Editing a nanobody against bacterial ParB

The target, from the chromosome partitioning protein ParB: MRQQYHFRRDARGLLAWDVHRLVRLARELPVQRVPLSQIRELNEAYWFSDAHPTTQDIIDHMRLVQEADLAYPIILCPDGRVMDGMHRVSKAVLNGDADVAAVRLTSMPEPDYVNVEPDDLPYDDPENLT

The starting nanobody: QVQLVESGGGMVQPGGSLRLSCAASGFTFSLYKMSWVRRAPGKGPEWVSTISDDGSSTDYADSVKGRFTISRDNAKNTLYLQMNSLKPEDTALYYCAKKLRYGHPLIIYWGQGTQVTVSS

Predicted structure:
């Protein structure tokens, strides 16, 4: 089983969302095809923003790209920014695809945690998502 | 792919002992700190213990300090939890957990868990 937290920073500090909750919110919304040219995170530091990754850190993300399943849509915030699925986006790029399946949230959900260090983020109940 | 498989759970009387194991595969085990997490019936997950990648540093929740010992064998890709002086409140499903070392998003891998039941 796998758990994920999505992060952003704003005036409140470090914001964290449990990706299981984002998936639940997205289930009720339509899936659409989004051109990869519109995925701004491809041209930004996304996985590694504040430090230099080791080769092993790169390999970890490469493994996640290889394991990604494009049958599952990515999750975009209302402004079209990626909240979940950058490994799927990366796989789609490597495949030479023009677009990716996406769900766009209609409103920005409140973060689950504010100003909690990544190492201190709680473990979620592993039974919450199938 | 990352796989974590816990074993060694069972039923034991108060004051008894159990040793849990977690077999790890699909990643370079020796590069990652590892944790035990437990979930009692009707409660949320509770962190139990963490061990550094080389085993030189350990940390424990106050509720288990002095009774539980985390260890690892990097040659066998196995994490252990020795549980002594078990109490009824230790009854829970026990999971081993691995966090991705660095980056965004934070990714946590969980095993399926092994049940520990402490009752007379």
């Amino acid at each position: 089983m796998r758990q994920q937290y999505h992060f952003r920073r704003d005036a409140r500090g470090l914001l964290a969302w449990d990706v299981h909750r984002l998936v639940r919110l997205a289930r009720e919304l339509p899936v659409q095809r989004v051109p990869l040219s519109q995925i701004r995170e491809l041209n930004e530091a996304y996985w590694f923003s504040d430090a230099h990754p080791t080769t092993q850190d790169i390999i970890d993300h490469m493994r996640l790209v290889q394991e990604a399943d494009l049958a599952y849509p990515i999750i975009l915030c209302p402004d079209g920014r990626v909240m979940d699925g950058m490994h799927r986006v990366s796989k789609a790029v490597l495949n030479g695809d023009a677009d990716v399946a996406a769900v766009r949230l209609t409103s920005m959900p409140e973060p689950d945690y504010v100003n909690v260090e990544p190492d201190d983020l709680p473990y979620d109940d592993p039974e919450n998502l199938t | 792919q990352v796989q974590l498989v816990e074993s060694g759970g069972g039923m034991v009387q108060p004051g008894g002992s159990l040793r849990l194991s977690c077999a790890a595969s699909g990643f370079t085990f020796s590069l990652y700190k590892m944790s035990w997490v437990r979930r009692a019936p009707g409660k949320g997950p509770e962190w139990v213990s963490t061990i550094s990648d080389d085993g030189s540093s350990t940390d424990y929740a106050d509720s288990v300090k002095g009774r539980f010992t985390i260890s690892r064998d990097n040659a066998k890709n196995t994490l252990y939890l020795q549980m002594n002086s078990l109490k009824p409140e230790d009854t829970a499903l026990y999971y081993c957990a691995k966090k991705l070392r660095y980056g965004h998003p934070l990714i946590i891998y969980w095993g399926q868990g092994t049940q520990v039941t402490v009752s007379s």

Every structure and binding effect here is inferred by computation rather than observed. Numbering is sequential along each chain, not by an antibody scheme.

The site combines the target's N-terminal strand, a loop around Trp47, a helix carrying Asp57 and Leu64, and a stretch around Asp119 and Tyr123. The nanobody's CDR3 pairs with the strand and reaches the loop, while its framework covers target Tyr123. Each mutant is compared with the parent sequence, the best design so far.

We begin with p.Ile108Ser/p.Tyr109Trp. Binder Ile108 pairs its backbone with target Gln3 and lies against target Tyr123; binder Tyr109 rests on target Arg2. Predicted binding is weaker. No reliable pose emerges, so lost hydrophobic packing is only a possible explanation.

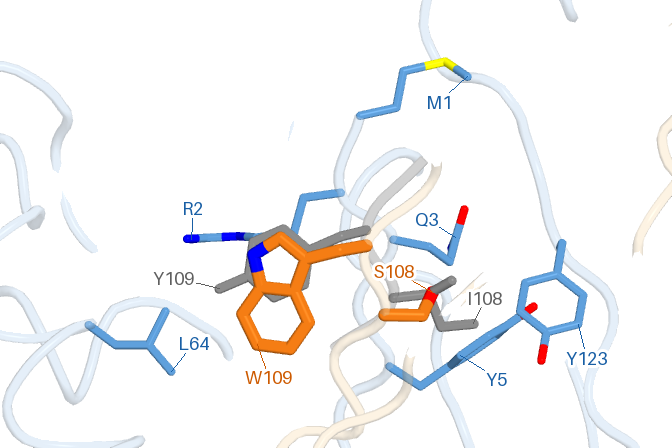
The p.Ile108Ser/p.Tyr109Trp edits, with old side chains gray, new ones orange and target residues, including Arg2, Gln3 and Tyr123, blue. In every panel, a dashed line is a polar contact in that particular model; the text goes by what most predictions agree on, which may be fewer bonds.

In p.Tyr102Arg/p.Leu106Glu, the outgoing tyrosine touches target Phe48, Ala51 and Asp57, and the leucine touches target Tyr5, Phe7 and Leu121. Predicted affinity decreases. The geometry is uncertain, but a carboxylate would probably sit poorly among the leucine's nonpolar neighbors.

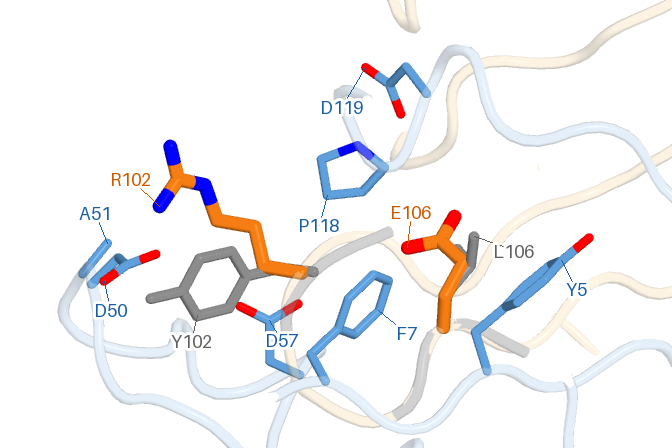
The p.Tyr102Arg/p.Leu106Glu edits with target Tyr5, Phe7 and Asp57.

The mutant p.Gly103Ala/p.Ile107Phe replaces a glycine grazing target Trp47 and Phe48, and an isoleucine against target Arg2, Gln4 and Leu64. Binding is predicted to be much weaker. The ring may crowd the strand, though there is no dependable structure to check.

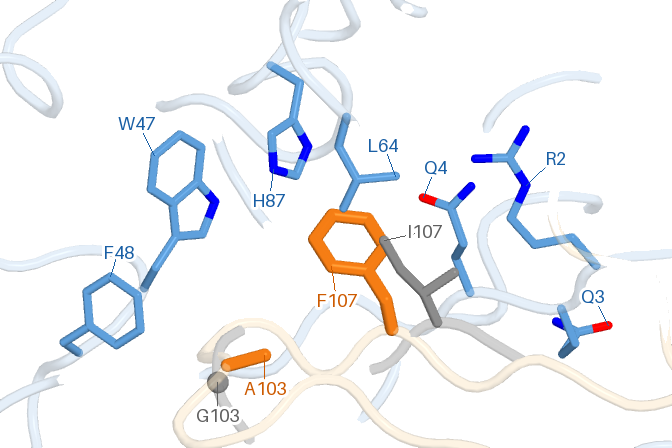
The p.Gly103Ala/p.Ile107Phe edits with target Gln4, Trp47 and Leu64.

Next, p.Lys99Val/p.Ile108Ser changes two residues lying against target Tyr123, the lysine also hydrogen-bonding to the backbone of target Asp119. Predicted affinity decreases sharply. The complex cannot be placed with confidence; shortening both side chains may leave that tyrosine poorly covered.

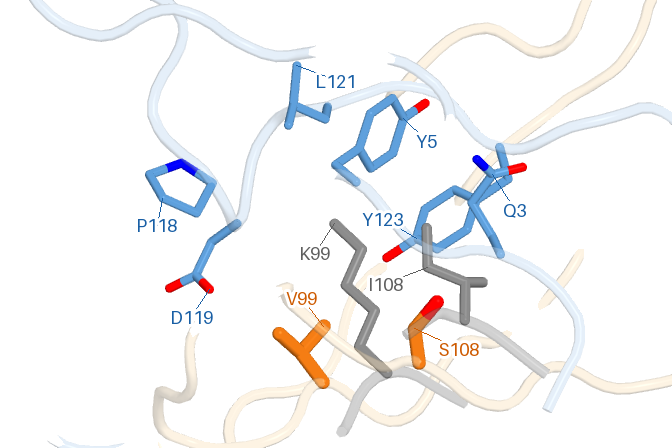
The p.Lys99Val/p.Ile108Ser edits with target Gln3, Asp119 and Tyr123.

With p.His104Ser/p.Leu106Val/p.Tyr109Ile, we replace a histidine hydrogen-bonded to target His6, Phe7, Tyr46 and Trp47, along with residues resting on target Tyr5 and Arg2. The result is weaker predicted binding. The pose is unresolved, but smaller side chains plausibly bridge strand and loop less well.

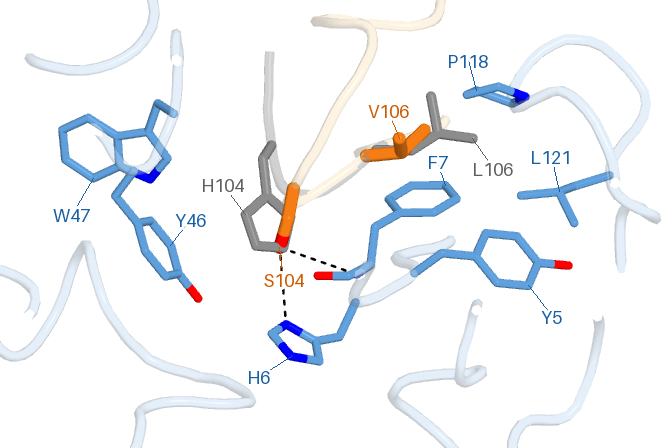
The p.His104Ser/p.Leu106Val edits with target Tyr5, Phe7 and Tyr46.

In p.Gly26Trp/p.Tyr102Arg, the glycine skims target Arg63, and the tyrosine touches target Asp57 and bonds to the backbone of target Ala51. Predicted binding is stronger, and this becomes the parent sequence. Binder Arg102 forms a salt bridge with target Asp57 and bonds to the backbone of target His52, while binder Trp26 hardly engages. Charge pairing is the likelier reason, which also casts suspicion on the glutamate in p.Tyr102Arg/p.Leu106Glu, though neither mutant isolates an edit.

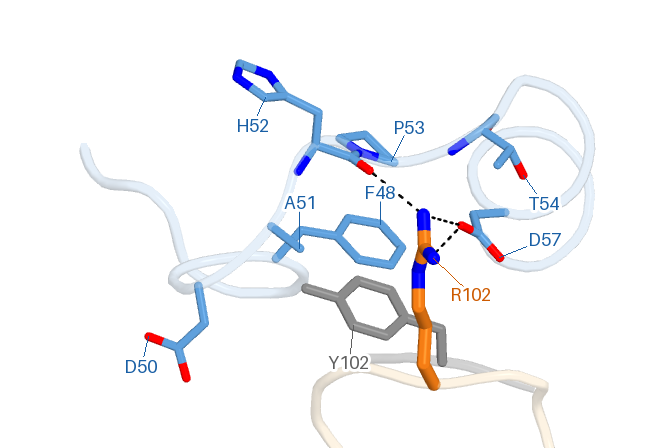
The p.Tyr102Arg edit with target Phe48, His52 and Asp57.

The mutant p.Ala97Val/p.Gly103Lys/p.Pro105Glu alters three marginal contacts: the alanine with target Tyr123, the others around target Trp47. Predicted affinity increases greatly, and all three edits are carried forward. Binder Lys103 bonds to the backbones of target Ala45 and Trp47 and lies along that loop, while binder Glu105 hydrogen-bonds to the same tryptophan. Binder Val97 stays peripheral. A fuller grip on the loop probably outweighs lost contacts, including the bond to target His52.

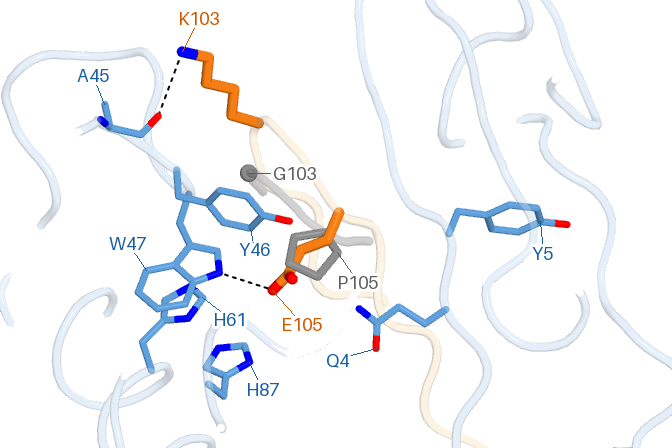
The p.Gly103Lys/p.Pro105Glu edits with target Ala45, Tyr46 and Trp47.

In p.Val97Pro/p.Ile107Thr, the valine just reaches target Tyr123 and the isoleucine rests on target Gln4. Predicted binding is far weaker. Yet proline meets that tyrosine and threonine hydrogen-bonds to that glutamine, so the local contacts do not explain it. Proline may disturb the binder strand leading into CDR3.

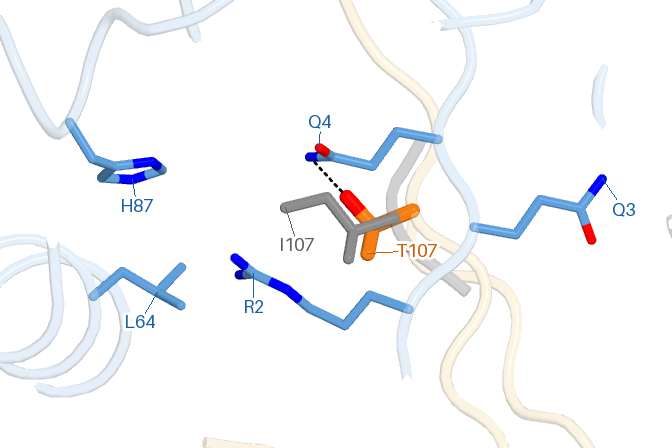
The p.Ile107Thr edit with target Arg2, Gln4 and Leu64.

The pair p.Arg101Ile/p.Tyr109Phe replaces residues touching target Pro118 and Arg2, respectively. Predicted affinity increases, and both edits join the parent sequence. Both contacts persist, and binder Phe109 adds target Leu64. Less polar side chains may suit these proline and leucine surfaces, although their contributions cannot be separated.

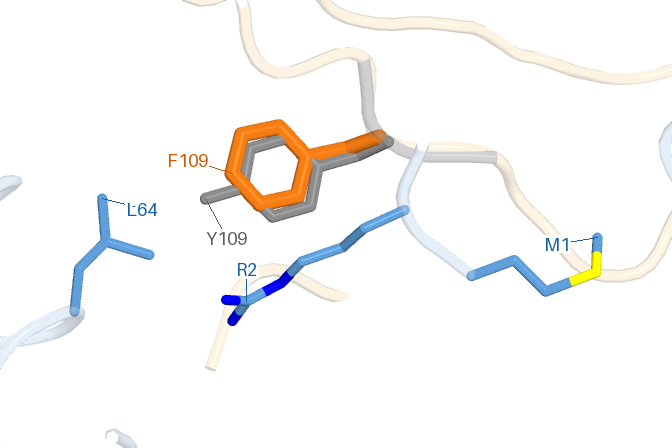
The p.Tyr109Phe edit with target Met1, Arg2 and Leu64.

In p.Trp26Gln/p.Thr28Ile/p.Lys103Arg, the tryptophan grazes target Arg63, the threonine hydrogen-bonds to target Gln56, and the lysine holds the target's Trp47 loop. Predicted binding is essentially unchanged, so the parent sequence stays. Arginine reproduces the lysine's bonds, glutamine remains marginal, and isoleucine keeps the packing without the hydrogen bond. Either long basic residue seems acceptable at binder position 103.

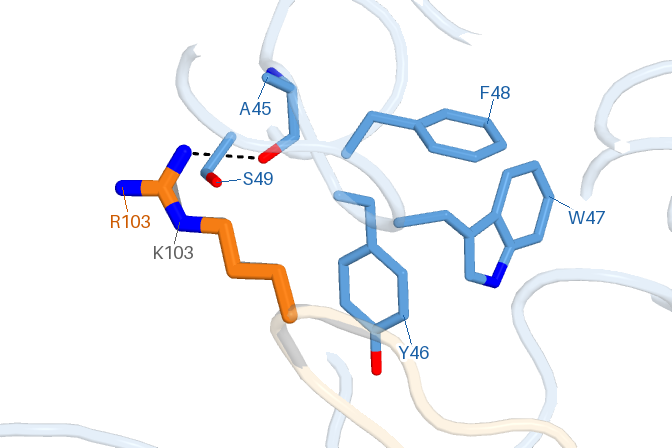
The p.Lys103Arg edit with target Ala45, Trp47 and Ser49.

The mutant p.His104Gly/p.Glu105Ile/p.Phe109Tyr changes the histidine linking target Phe7 and Tyr46, the glutamate bonded to target Trp47, and the ring on target Arg2 and Leu64. A large decrease in predicted affinity follows. Glycine makes only a backbone bond to target Trp47, isoleucine turns to target His61 and Leu64, and tyrosine loses that leucine. Breaking the link between strand and loop is a plausible cause.

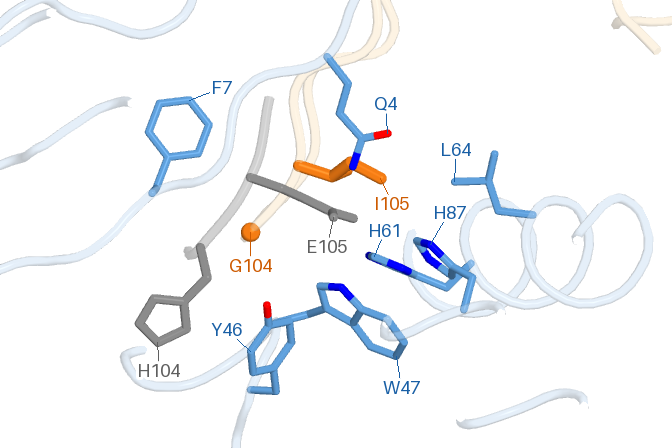
The p.His104Gly/p.Glu105Ile edits with target Phe7, Trp47 and His61.

In p.Lys33Asn/p.Ile108Gln, the lysine forms a salt bridge with target Asp119, and the isoleucine touches target Gln3 and Tyr123. Predicted binding is much weaker. Glutamine preserves the isoleucine's contacts, but asparagine finds no stable partner, suggesting that the missing salt bridge matters.

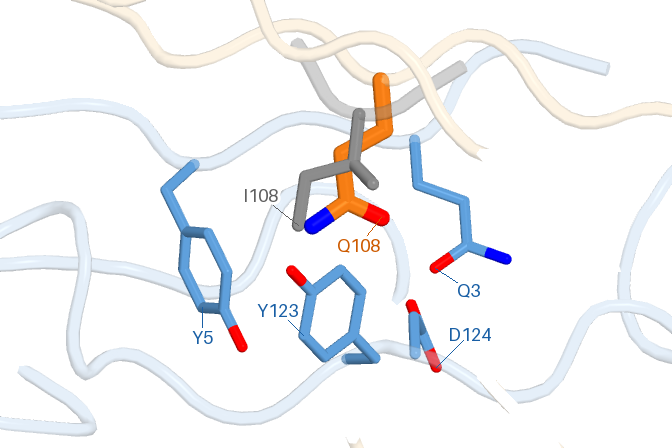
The p.Ile108Gln edit with target Gln3, Tyr5 and Tyr123.

The mutant p.Leu31Phe/p.Lys33Thr/p.Ile108Pro changes those same two positions and a leucine against target Gln56. Predicted affinity decreases steeply, with no trustworthy pose. Proline lacks the amide hydrogen used in strand pairing and threonine lacks a charge, so both could contribute.

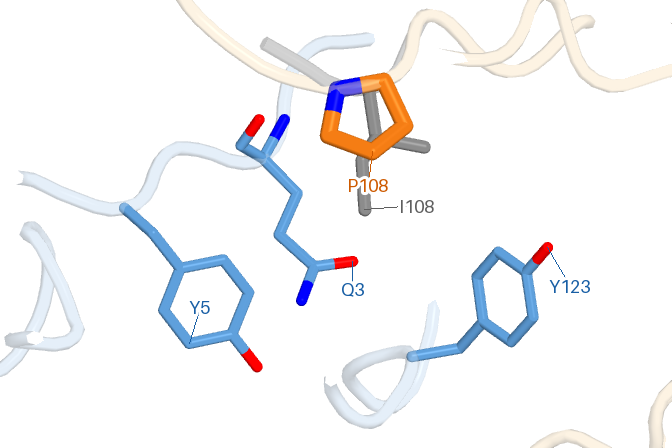
The p.Ile108Pro edit laid onto the parent sequence's pose, with target Gln3, Tyr5 and Tyr123.

In p.Ser35Arg/p.Lys103Leu/p.Ile108Asn, the serine skims target Tyr123, the lysine bonds to target Ala45, and the isoleucine pairs with target Gln3. Binding is predicted to be weaker. Binder Arg35 takes over the salt bridge to target Asp119 from binder Lys33. Leucine still lines the loop but loses the bond to target Ala45, while asparagine keeps the strand pairing. The lost bond, rearranged charges or added polarity beside target Tyr123 might each be responsible.

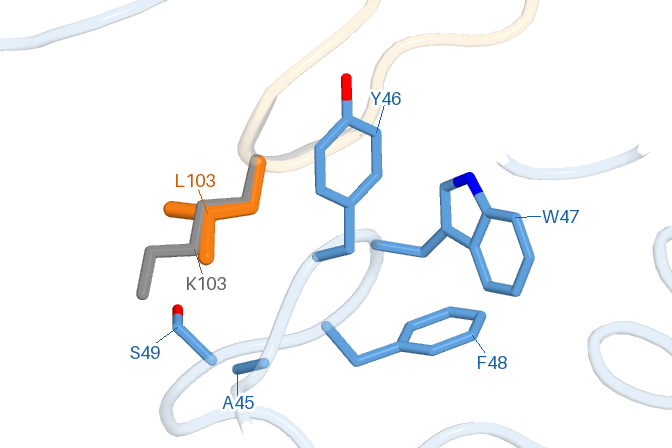
The p.Lys103Leu edit with target Ala45, Tyr46 and Trp47.

The pair p.Val97Trp/p.Phe109Trp enlarges a valine near target Tyr123 and a ring on target Arg2 and Leu64. Predicted affinity decreases greatly. The tryptophans contact those same partners, but binder Arg39 loses its salt bridge to target Asp125, perhaps because the added bulk shifts the framework.

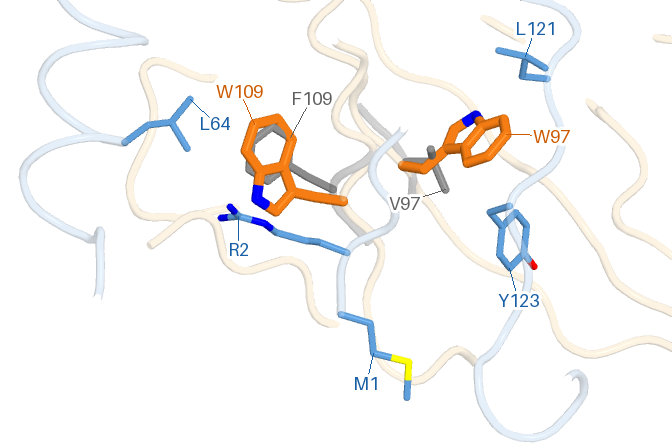
The p.Val97Trp/p.Phe109Trp edits with target Arg2, Leu64 and Tyr123.

The best design overall is p.Gly26Trp/p.Ala97Val/p.Arg101Ile/p.Tyr102Arg/p.Gly103Lys/p.Pro105Glu/p.Tyr109Phe, with a confidently modelled interface and much stronger predicted binding than the start.

Its sequence: QVQLVESGGGMVQPGGSLRLSCAASWFTFSLYKMSWVRRAPGKGPEWVSTISDDGSSTDYADSVKGRFTISRDNAKNTLYLQMNSLKPEDTALYYCVKKLIRKHELIIFWGQGTQVTVSS

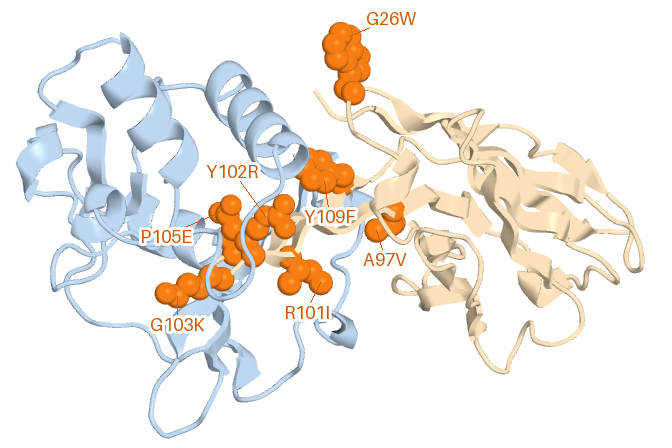
The final complex, target pale blue and binder pale orange, with side chains that differ from the start as orange spheres.

Since edits always come in groups, preferences at single positions remain inferences. The predictions favor a binder that pairs with the target's N-terminal strand and presents hydrophobic Leu106, Ile107, Ile108, Phe109 and Trp110, with Ile101 against target Pro118. At the target's Trp47 loop, they favor binder His104, a long basic residue at 103 and glutamate at 105. Binder Lys33 and Lys99 supply positive charge to target Asp119, as binder Arg102 and Arg39 do to target Asp57 and Asp125. In the binder, the predictions argue against removing either of those lysines, shrinking 104, charging 106, placing polar residues at 107 or 108, or introducing proline or tryptophan at 97, proline at 108, or larger rings at 107 and 109.